# Side chain by side chain: a minibinder for trigger factor

The target was the FKBP-type PPIase domain of trigger factor from Pseudoalteromonas atlantica. Trigger factor is a bacterial chaperone that meets new proteins as they leave the ribosome.

The site combined strands, loops and helices, with a cluster of aromatic side chains flanked by charged ones. The binder was a 71-residue helical protein that reached it through its first two helices and the loop after helix 2.

Target sequence: DDRVTVDFVGTIDGEEFEGGKAENFELEMGKDRMIPGFEKPIVGAKAGEEVVADVTFPEDYHAEALKGKEAQFKITVNKVEGLSLP

Starting binder sequence: YEFKEMLEPNVDREVEKAVEKMRREGNTDKEDLVARVREGIKWLLNVSYPYMSEQLFNEIVEYAMRRARQQ

Computed backbone of the complex, before any changes:
């Protein structure tokens, strides 16, 4: 419903990993397309706010290095674009 | 609107970032740019959208490579 623009940096055991970092990434909230748990802390966050998402990669994920791994994403909310705010 | 169309700005931004980084490095190798973009997008999608269909995944990667070649 809302579109948000974020920076995110993901770590596994404190180490950044390939593909886990992006700047000004645009995502559409409420479509259930992202990693489970990623969107949860962004709900209700304001522009300028930093939130943390604890996610677990699926066990059936094809990238062996990430299967079942727990990652922590530090997410900075840069912009929130809502349609039905009132 | 399609999910693919929603992702195109994210892809375009990654292409722009790769171009800018290579410019700062003094690297003008177009094939290196395309390779960097292809691999970067593949990793981003694998992390961001682990359940994306193979067909759509390939379409997004191909879009990214086309954008990189246009630079």
């Amino acid at each position: 419903d809302d579109r948000v623009t974020v920076d995110f940096v993901g770590t596994i055991d404190g180490e950044e990993f390939e593909g886990g970092k992006a700047e000004n990434f645009e995502l559409e909230m409420g479509k259930d397309r992202m990693i489970p748990g990623f969107e949860k802390p962004i709900v209700g966050a304001k522009a300028g706010e930093e939130v943390v998402a604890d996610v677990t990669f699926p066990e059936d994920y094809h990238a062996e290095a990430l299967k079942g791994k727990e990652a922590q994403f530090k997410i900075t909310v840069n912009k929130v674009e809502g349609l039905s705010l009132p | 609107y399609e999910f693919k169309e929603m992702l195109e700005p994210n892809v375009d931004r990654e292409v722009e970032k790769a171009v800018e980084k290579m410019r700062r490095e003094g690297n003008t190798d177009k094939e290196d740019l395309v390779a960097r973009v292809r691999e970067g997008i593949k990793w981003l999608l694998n992390v961001s959208y682990p359940y994306m269909s193979e067909q759509l995944f390939n379409e997004i990667v191909e879009y990214a490579m086309r954008r990189a070649r246009q630079q």

Each variant was made from the best design so far and compared with it. All structures and outcomes here were computational predictions, untested by experiment.

## N46Q

As a result of N46Q, predicted affinity held about level. Binder Asn46, in helix 2, rested against target Tyr61 and His62 and hydrogen-bonded to both. The longer glutamine kept the backbone bond to Tyr61 and the packing on His62 but gave up the rest, suggesting that those contacts mattered little. The substitution was not kept.

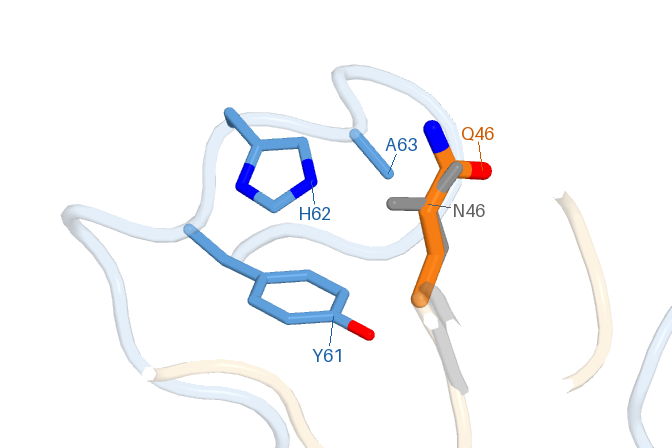
N46Q beside target Tyr61 and His62, with the old side chain in gray, the new one in orange and target residues in blue. Dashes in these pictures mark polar contacts in a single prediction; only those that persist from model to model count as bonds in the text.

## S48W

Under S48W, modelled affinity for the target went down. Binder Ser48, at the end of helix 2, sat against target Phe25 and Met34. With tryptophan there, the binder could not be placed reliably, perhaps because the rigid double ring needed more room than this spot offered. Serine stayed.

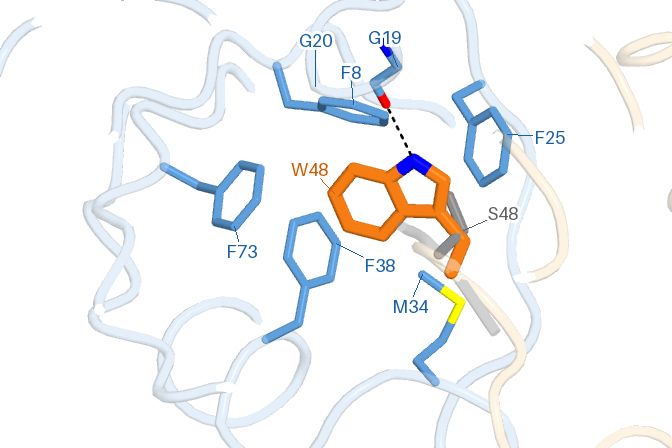
S48W among target Phe8, Phe25, Met34, Phe38 and Phe73.

## F3V

The computed effect of F3V was strongly unfavorable for binding. Binder Phe3, in helix 1, lay against target Arg33, and the valine variant had no dependable bound structure. An aromatic ring offers arginine a broad surface, which a short, branched side chain probably could not replace. Phe3 was retained.

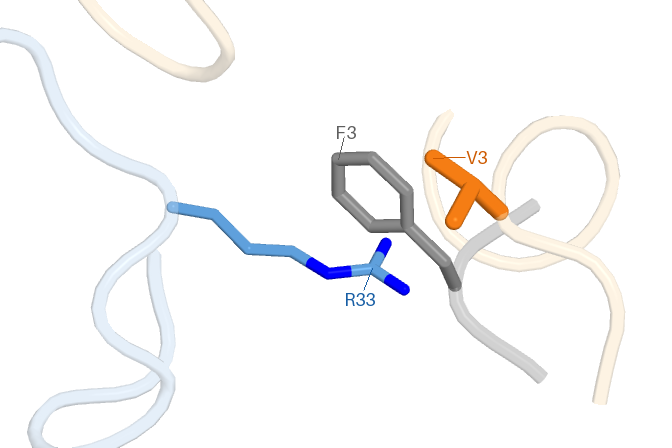
F3V next to target Arg33.

## V47I

After V47I, the binder showed a large loss in predicted affinity. Its Val47, in helix 2, nestled among target Phe17, Phe57 and Phe73 and against Gly19 and Gly20. Isoleucine adds just one carbon, yet the binding mode became uncertain. The likely reason was a snug pocket, partly walled by glycine backbone, with little room to give. Valine stayed.

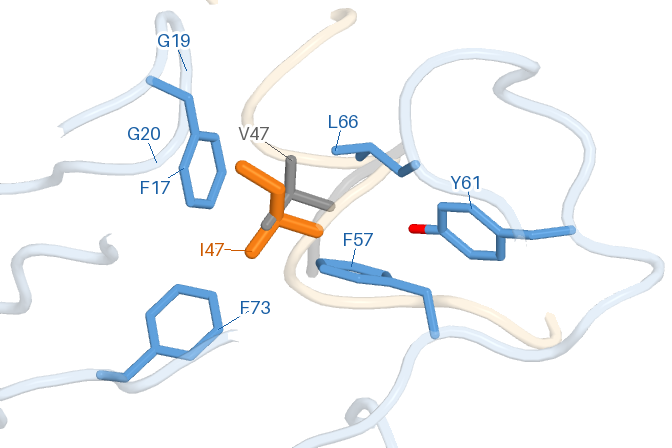
V47I with target Phe17, Gly19, Gly20, Phe57 and Phe73.

## W43A/S48M/Y49E

As a result of W43A/S48M/Y49E, expected affinity decreased. Binder Trp43 had covered target Glu18, Gly19 and Leu66. Binder Ser48 and the loop residue Tyr49 had both met target Phe25 and Met34, with the tyrosine also reaching Arg33.

No trustworthy complex emerged, and the variant was dropped. Putting glutamate's charge beside hydrophobic residues may have been costly, but its effect could not be separated from the other two.

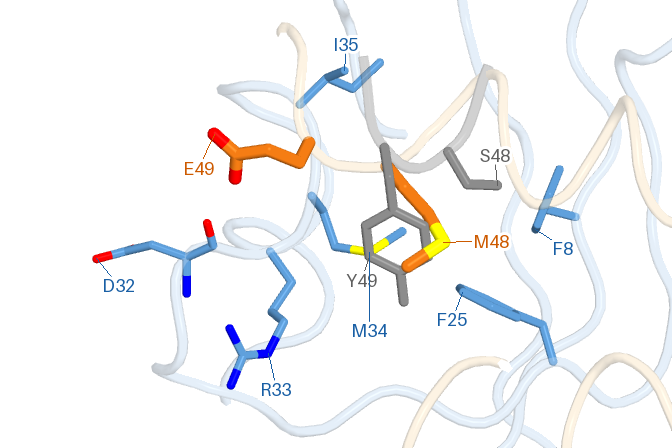
S48M and Y49E near target Phe25, Arg33 and Met34.

## Y51R

Under Y51R, predicted affinity held roughly steady. Binder Tyr51, in the loop after helix 2, leaned on target Pro36 and Pro58. Arginine instead hydrogen-bonded to the backbone of target Asp32, which may have made up for the lost ring packing. The starting sequence remained the best design so far.

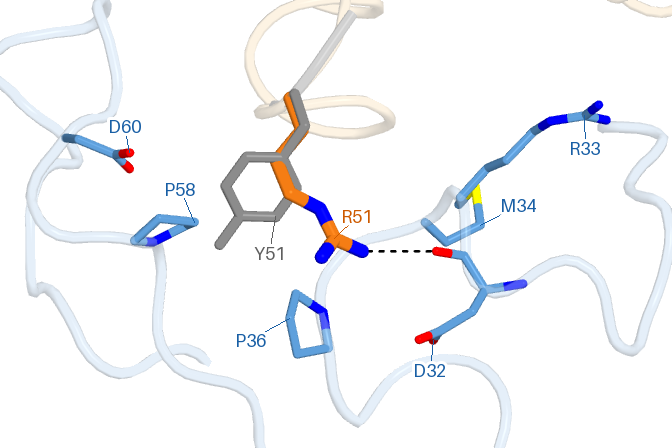
Y51R with target Asp32, Pro36 and Pro58.

## E14Q

The modelled effect of E14Q was unfavorable for binding. Binder Glu14, in helix 1, only grazed target Ala22, yet its neutral counterpart left the binder's placement in doubt. So faint a contact did not explain the loss. Glutamate was kept.

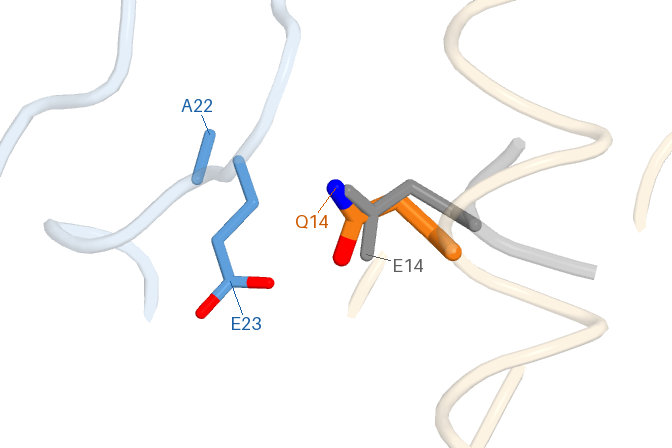
E14Q near target Ala22 and Glu23.

## Y1E/N10Y/Y49W

After Y1E/N10Y/Y49W, the binder showed a loss in computed affinity. Its Tyr1 had no lasting contact, but Asn10, in helix 1, packed against target Phe25 and Glu26 and hydrogen-bonded to the Glu26 backbone. Binder Tyr49 lay across target Phe25, Arg33 and Met34.

The variant gave no reliable arrangement and was discarded. Losing an amide suited to a strand's backbone could have hurt, as could crowding at position 49, but neither was tested alone.

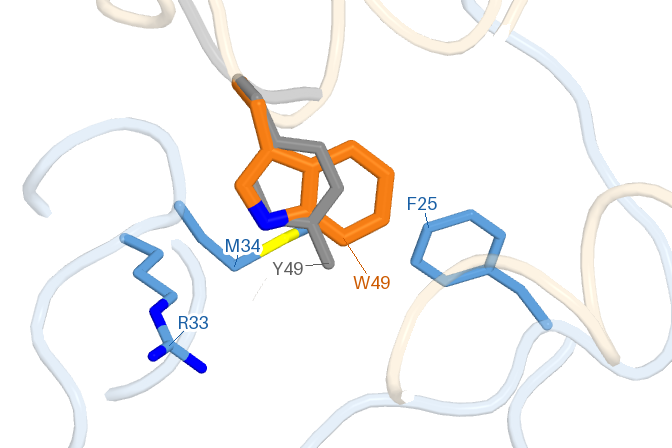
Y49W near target Phe25, Arg33 and Met34, with the variant laid onto the earlier design's pose.

## P9R/E39R/W43S

As a result of P9R/E39R/W43S, predicted affinity increased. In binder helix 1, Pro9 had just brushed target Glu26, whereas Arg9 formed a salt bridge with it, despite the nearby positive charge of target Arg3. In helix 2, Glu39 had lacked a steady partner, whereas Arg39 packed against target Glu18 and formed a salt bridge there. Binder Ser43 kept the tryptophan's contact with target Glu18 but not with Gly19 or Leu66.

Elsewhere, binder Met6 gained contact with target Glu26 and Leu27, and binder Lys17 with target Glu23. Binder Arg13 lost its bond to the target Asn24 backbone, and binder Ser48 came away from target Met34.

Matching arginines to the target's glutamates was a plausible source of the gain, though no substitution could be credited alone. All three were carried forward in the new best design so far.

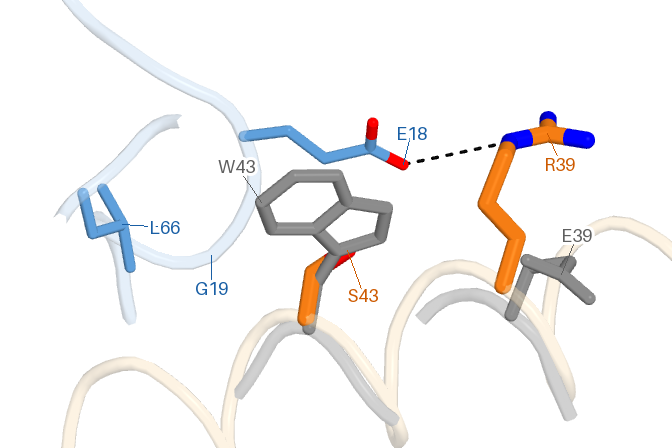
W43S and E39R with target Glu18, Gly19 and Leu66.

## N46R

Under N46R, modelled affinity stayed about the same. Arginine lost binder Asn46's hydrogen bond to target His62 but preserved the backbone bond to target Tyr61. Binder Pro50 and Tyr51 picked up target Pro58, and binder Arg13 regained its bond to target Asn24, while the salt bridge from binder Lys17 to target Glu23 broke. As with glutamine, the backbone seemed to matter more here than the side chain. Asn46 stayed.

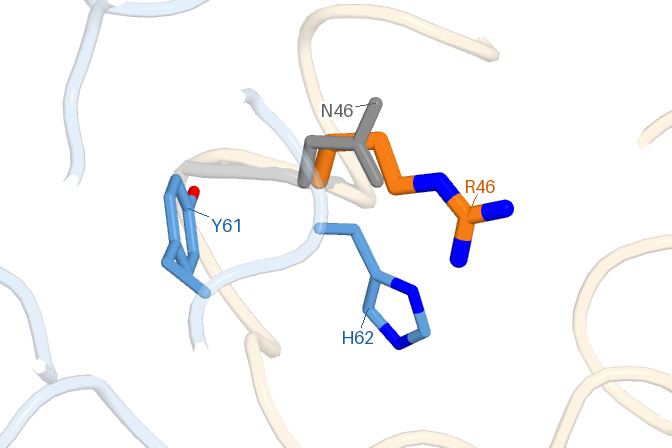
N46R beside target Tyr61 and His62.

## F3M/L44I/L45H

The predicted effect of F3M/L44I/L45H was highly unfavorable for binding. The binder docked differently, with Met3 against target Phe25 and Met34 in place of Phe3's contact with Arg33. In helix 2, Leu44 had touched target Phe8 and Phe25, but Ile44 found no stable partner. Binder His45 only skimmed target His62, replacing a leucine that had no steady contact.

The result agreed with F3V in suggesting a need for phenylalanine, although the altered branching at position 44 could also have been responsible. None of the three was kept.

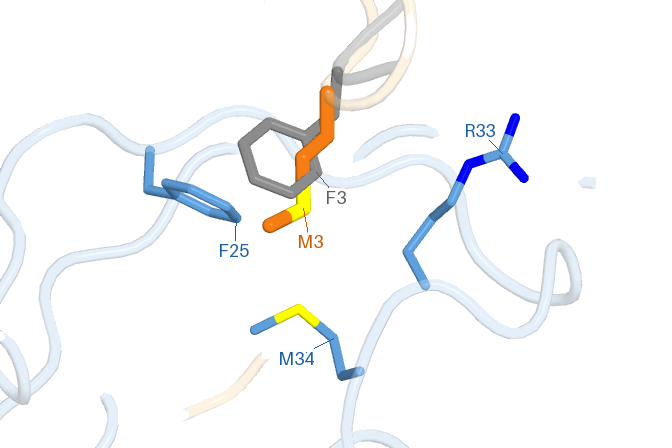
F3M with target Phe25, Arg33 and Met34, with the old binder laid onto the new pose.

## S43A

After S43A, expected affinity was on a par with the best design so far. Both side chains packed against target Glu18, so the hydroxyl appeared dispensable. Binder Arg9 added packing on target Glu26 and binder Arg13 bonded to the target Asn24 backbone, while binder Leu44 lost touch with target Phe8. Serine was retained.

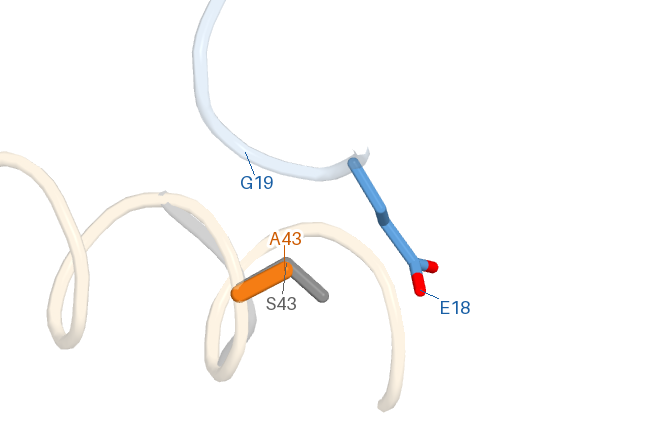
S43A next to target Glu18 and Gly19.

## Y51K

As a result of Y51K, computed affinity decreased sharply. Binder Tyr51 had rested on target Pro36, but lysine made no persistent contact and the binder shifted. Its Lys42 gained contacts with target Glu18 and Gly19, including a salt bridge to the glutamate. Meanwhile, binder Met6 left target Glu26 and Leu27, and binder Lys17 lost its salt bridge to target Glu23.

Arginine had been tolerated here in the starting design, so positive charge alone was an unlikely cause. Lysine may have suffered because it replaced the ring packing with nothing. Tyrosine stayed.

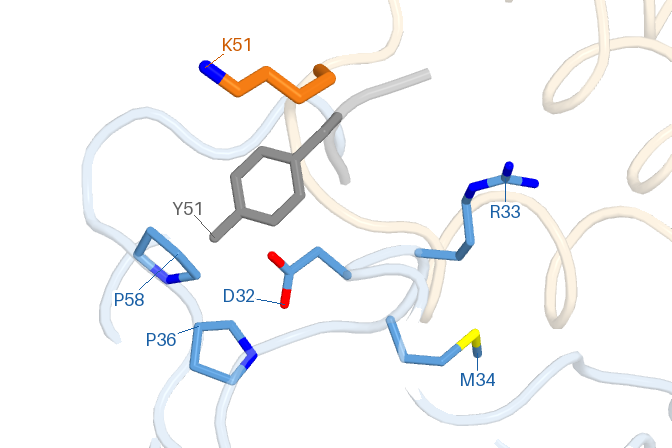
Y51K with target Asp32, Pro36 and Pro58.

## F3W/M6Y/K17Y

Under F3W/M6Y/K17Y, predicted affinity went down. The binder took a different pose, in which Trp3 kept the contact with target Arg33 and added Phe25. Neither new tyrosine engaged the target steadily, so helix 1 lost Met6's packing on target Glu26 and Leu27 and Lys17's salt bridge to target Glu23. Flexible side chains may have suited this strand surface better than rings, though the tryptophan could have contributed too. The variant was set aside.

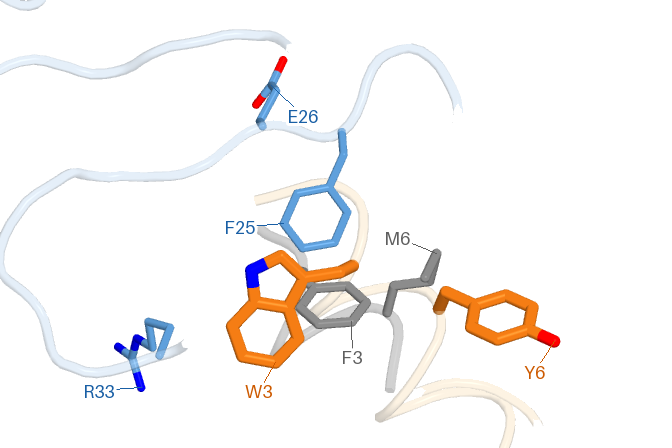
F3W and M6Y near target Phe25, Glu26 and Arg33, with the old binder laid onto the new pose.

## S48I

The modelled effect of S48I was favorable for binding. Binder Ser48 was by now held only by a backbone-to-backbone hydrogen bond with target Ile35. Isoleucine kept that bond and packed into target Phe8, Met34 and Phe38. Binder Met6 also reached target Glu28, while binder Lys17 lost its salt bridge to target Glu23 and binder Leu44 its contact with target Phe25.

A medium-sized hydrophobic side chain apparently filled a space too large for serine and too small for tryptophan. Methionine had been tried only alongside other substitutions, so its own fit remained unknown. S48I joined the best design so far.

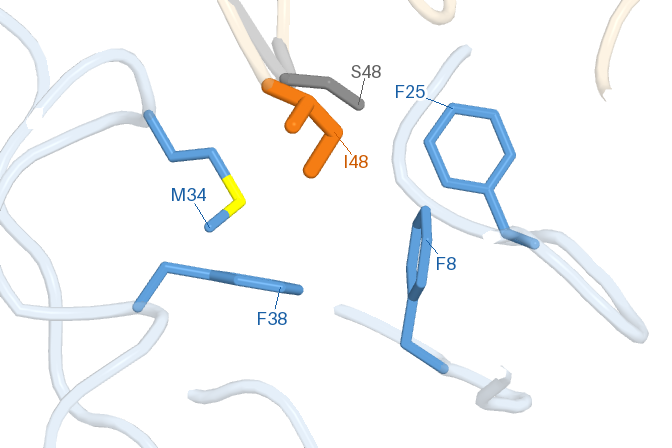
S48I among target Phe8, Phe25, Met34 and Phe38.

## Y1S

After Y1S, the binder showed a gain in predicted affinity. Tyr1, at its N-terminus, made only glancing contact with target Arg33, and serine made none that lasted. The contacts did not account for the improvement. The substitution was carried forward.

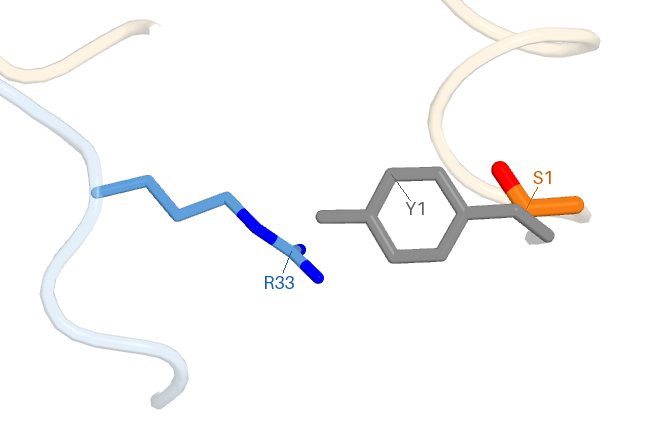
Y1S near target Arg33.

## What this target wants from a binder

The best design overall carried Y1S/P9R/E39R/W43S/S48I. It ranked far above the start in predicted binding, and its interface was modelled with confidence.

Final binder sequence: SEFKEMLERNVDREVEKAVEKMRREGNTDKEDLVARVRRGIKSLLNVIYPYMSEQLFNEIVEYAMRRARQQ

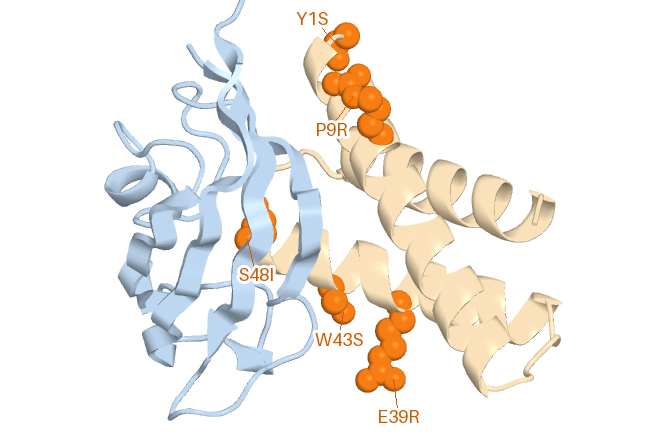
The whole final complex, with the target in pale blue, the binder in pale orange and side chains that differ from the start as orange spheres.

The predictions favored a closely fitted hydrophobic center, with binder Val47 against target Phe17, Gly19 and Phe73, and binder Ile48 against target Phe8, Met34 and Phe38. Binder Leu44, Tyr49 and Pro50 extended this packing, and backbone hydrogen bonds tied positions 46 and 48 to target Tyr61 and Ile35. Rings served at the edges, with binder Phe3 on target Arg33 and binder Tyr51 on target Pro36, although arginine was tolerated at position 51.

Around that center, they favored polar partners for an acidic rim: binder Arg9 and Arg13 for target Glu26, binder Arg39 for target Glu18, and binder Asn10 for the Glu26 backbone. The flexible Met6 of the binder lay along the same strand as target Glu26. Binder position 43 accepted a small serine or alanine, position 46 accepted several polar side chains, and serine was preferred to tyrosine at position 1.

The predictions argued against crowding the center with isoleucine at binder position 47 or tryptophan at 48, and against giving up a ring for valine at 3 or lysine at 51. They also disfavored glutamine in place of binder Glu14, a reminder that a residue with hardly any target contact can still matter.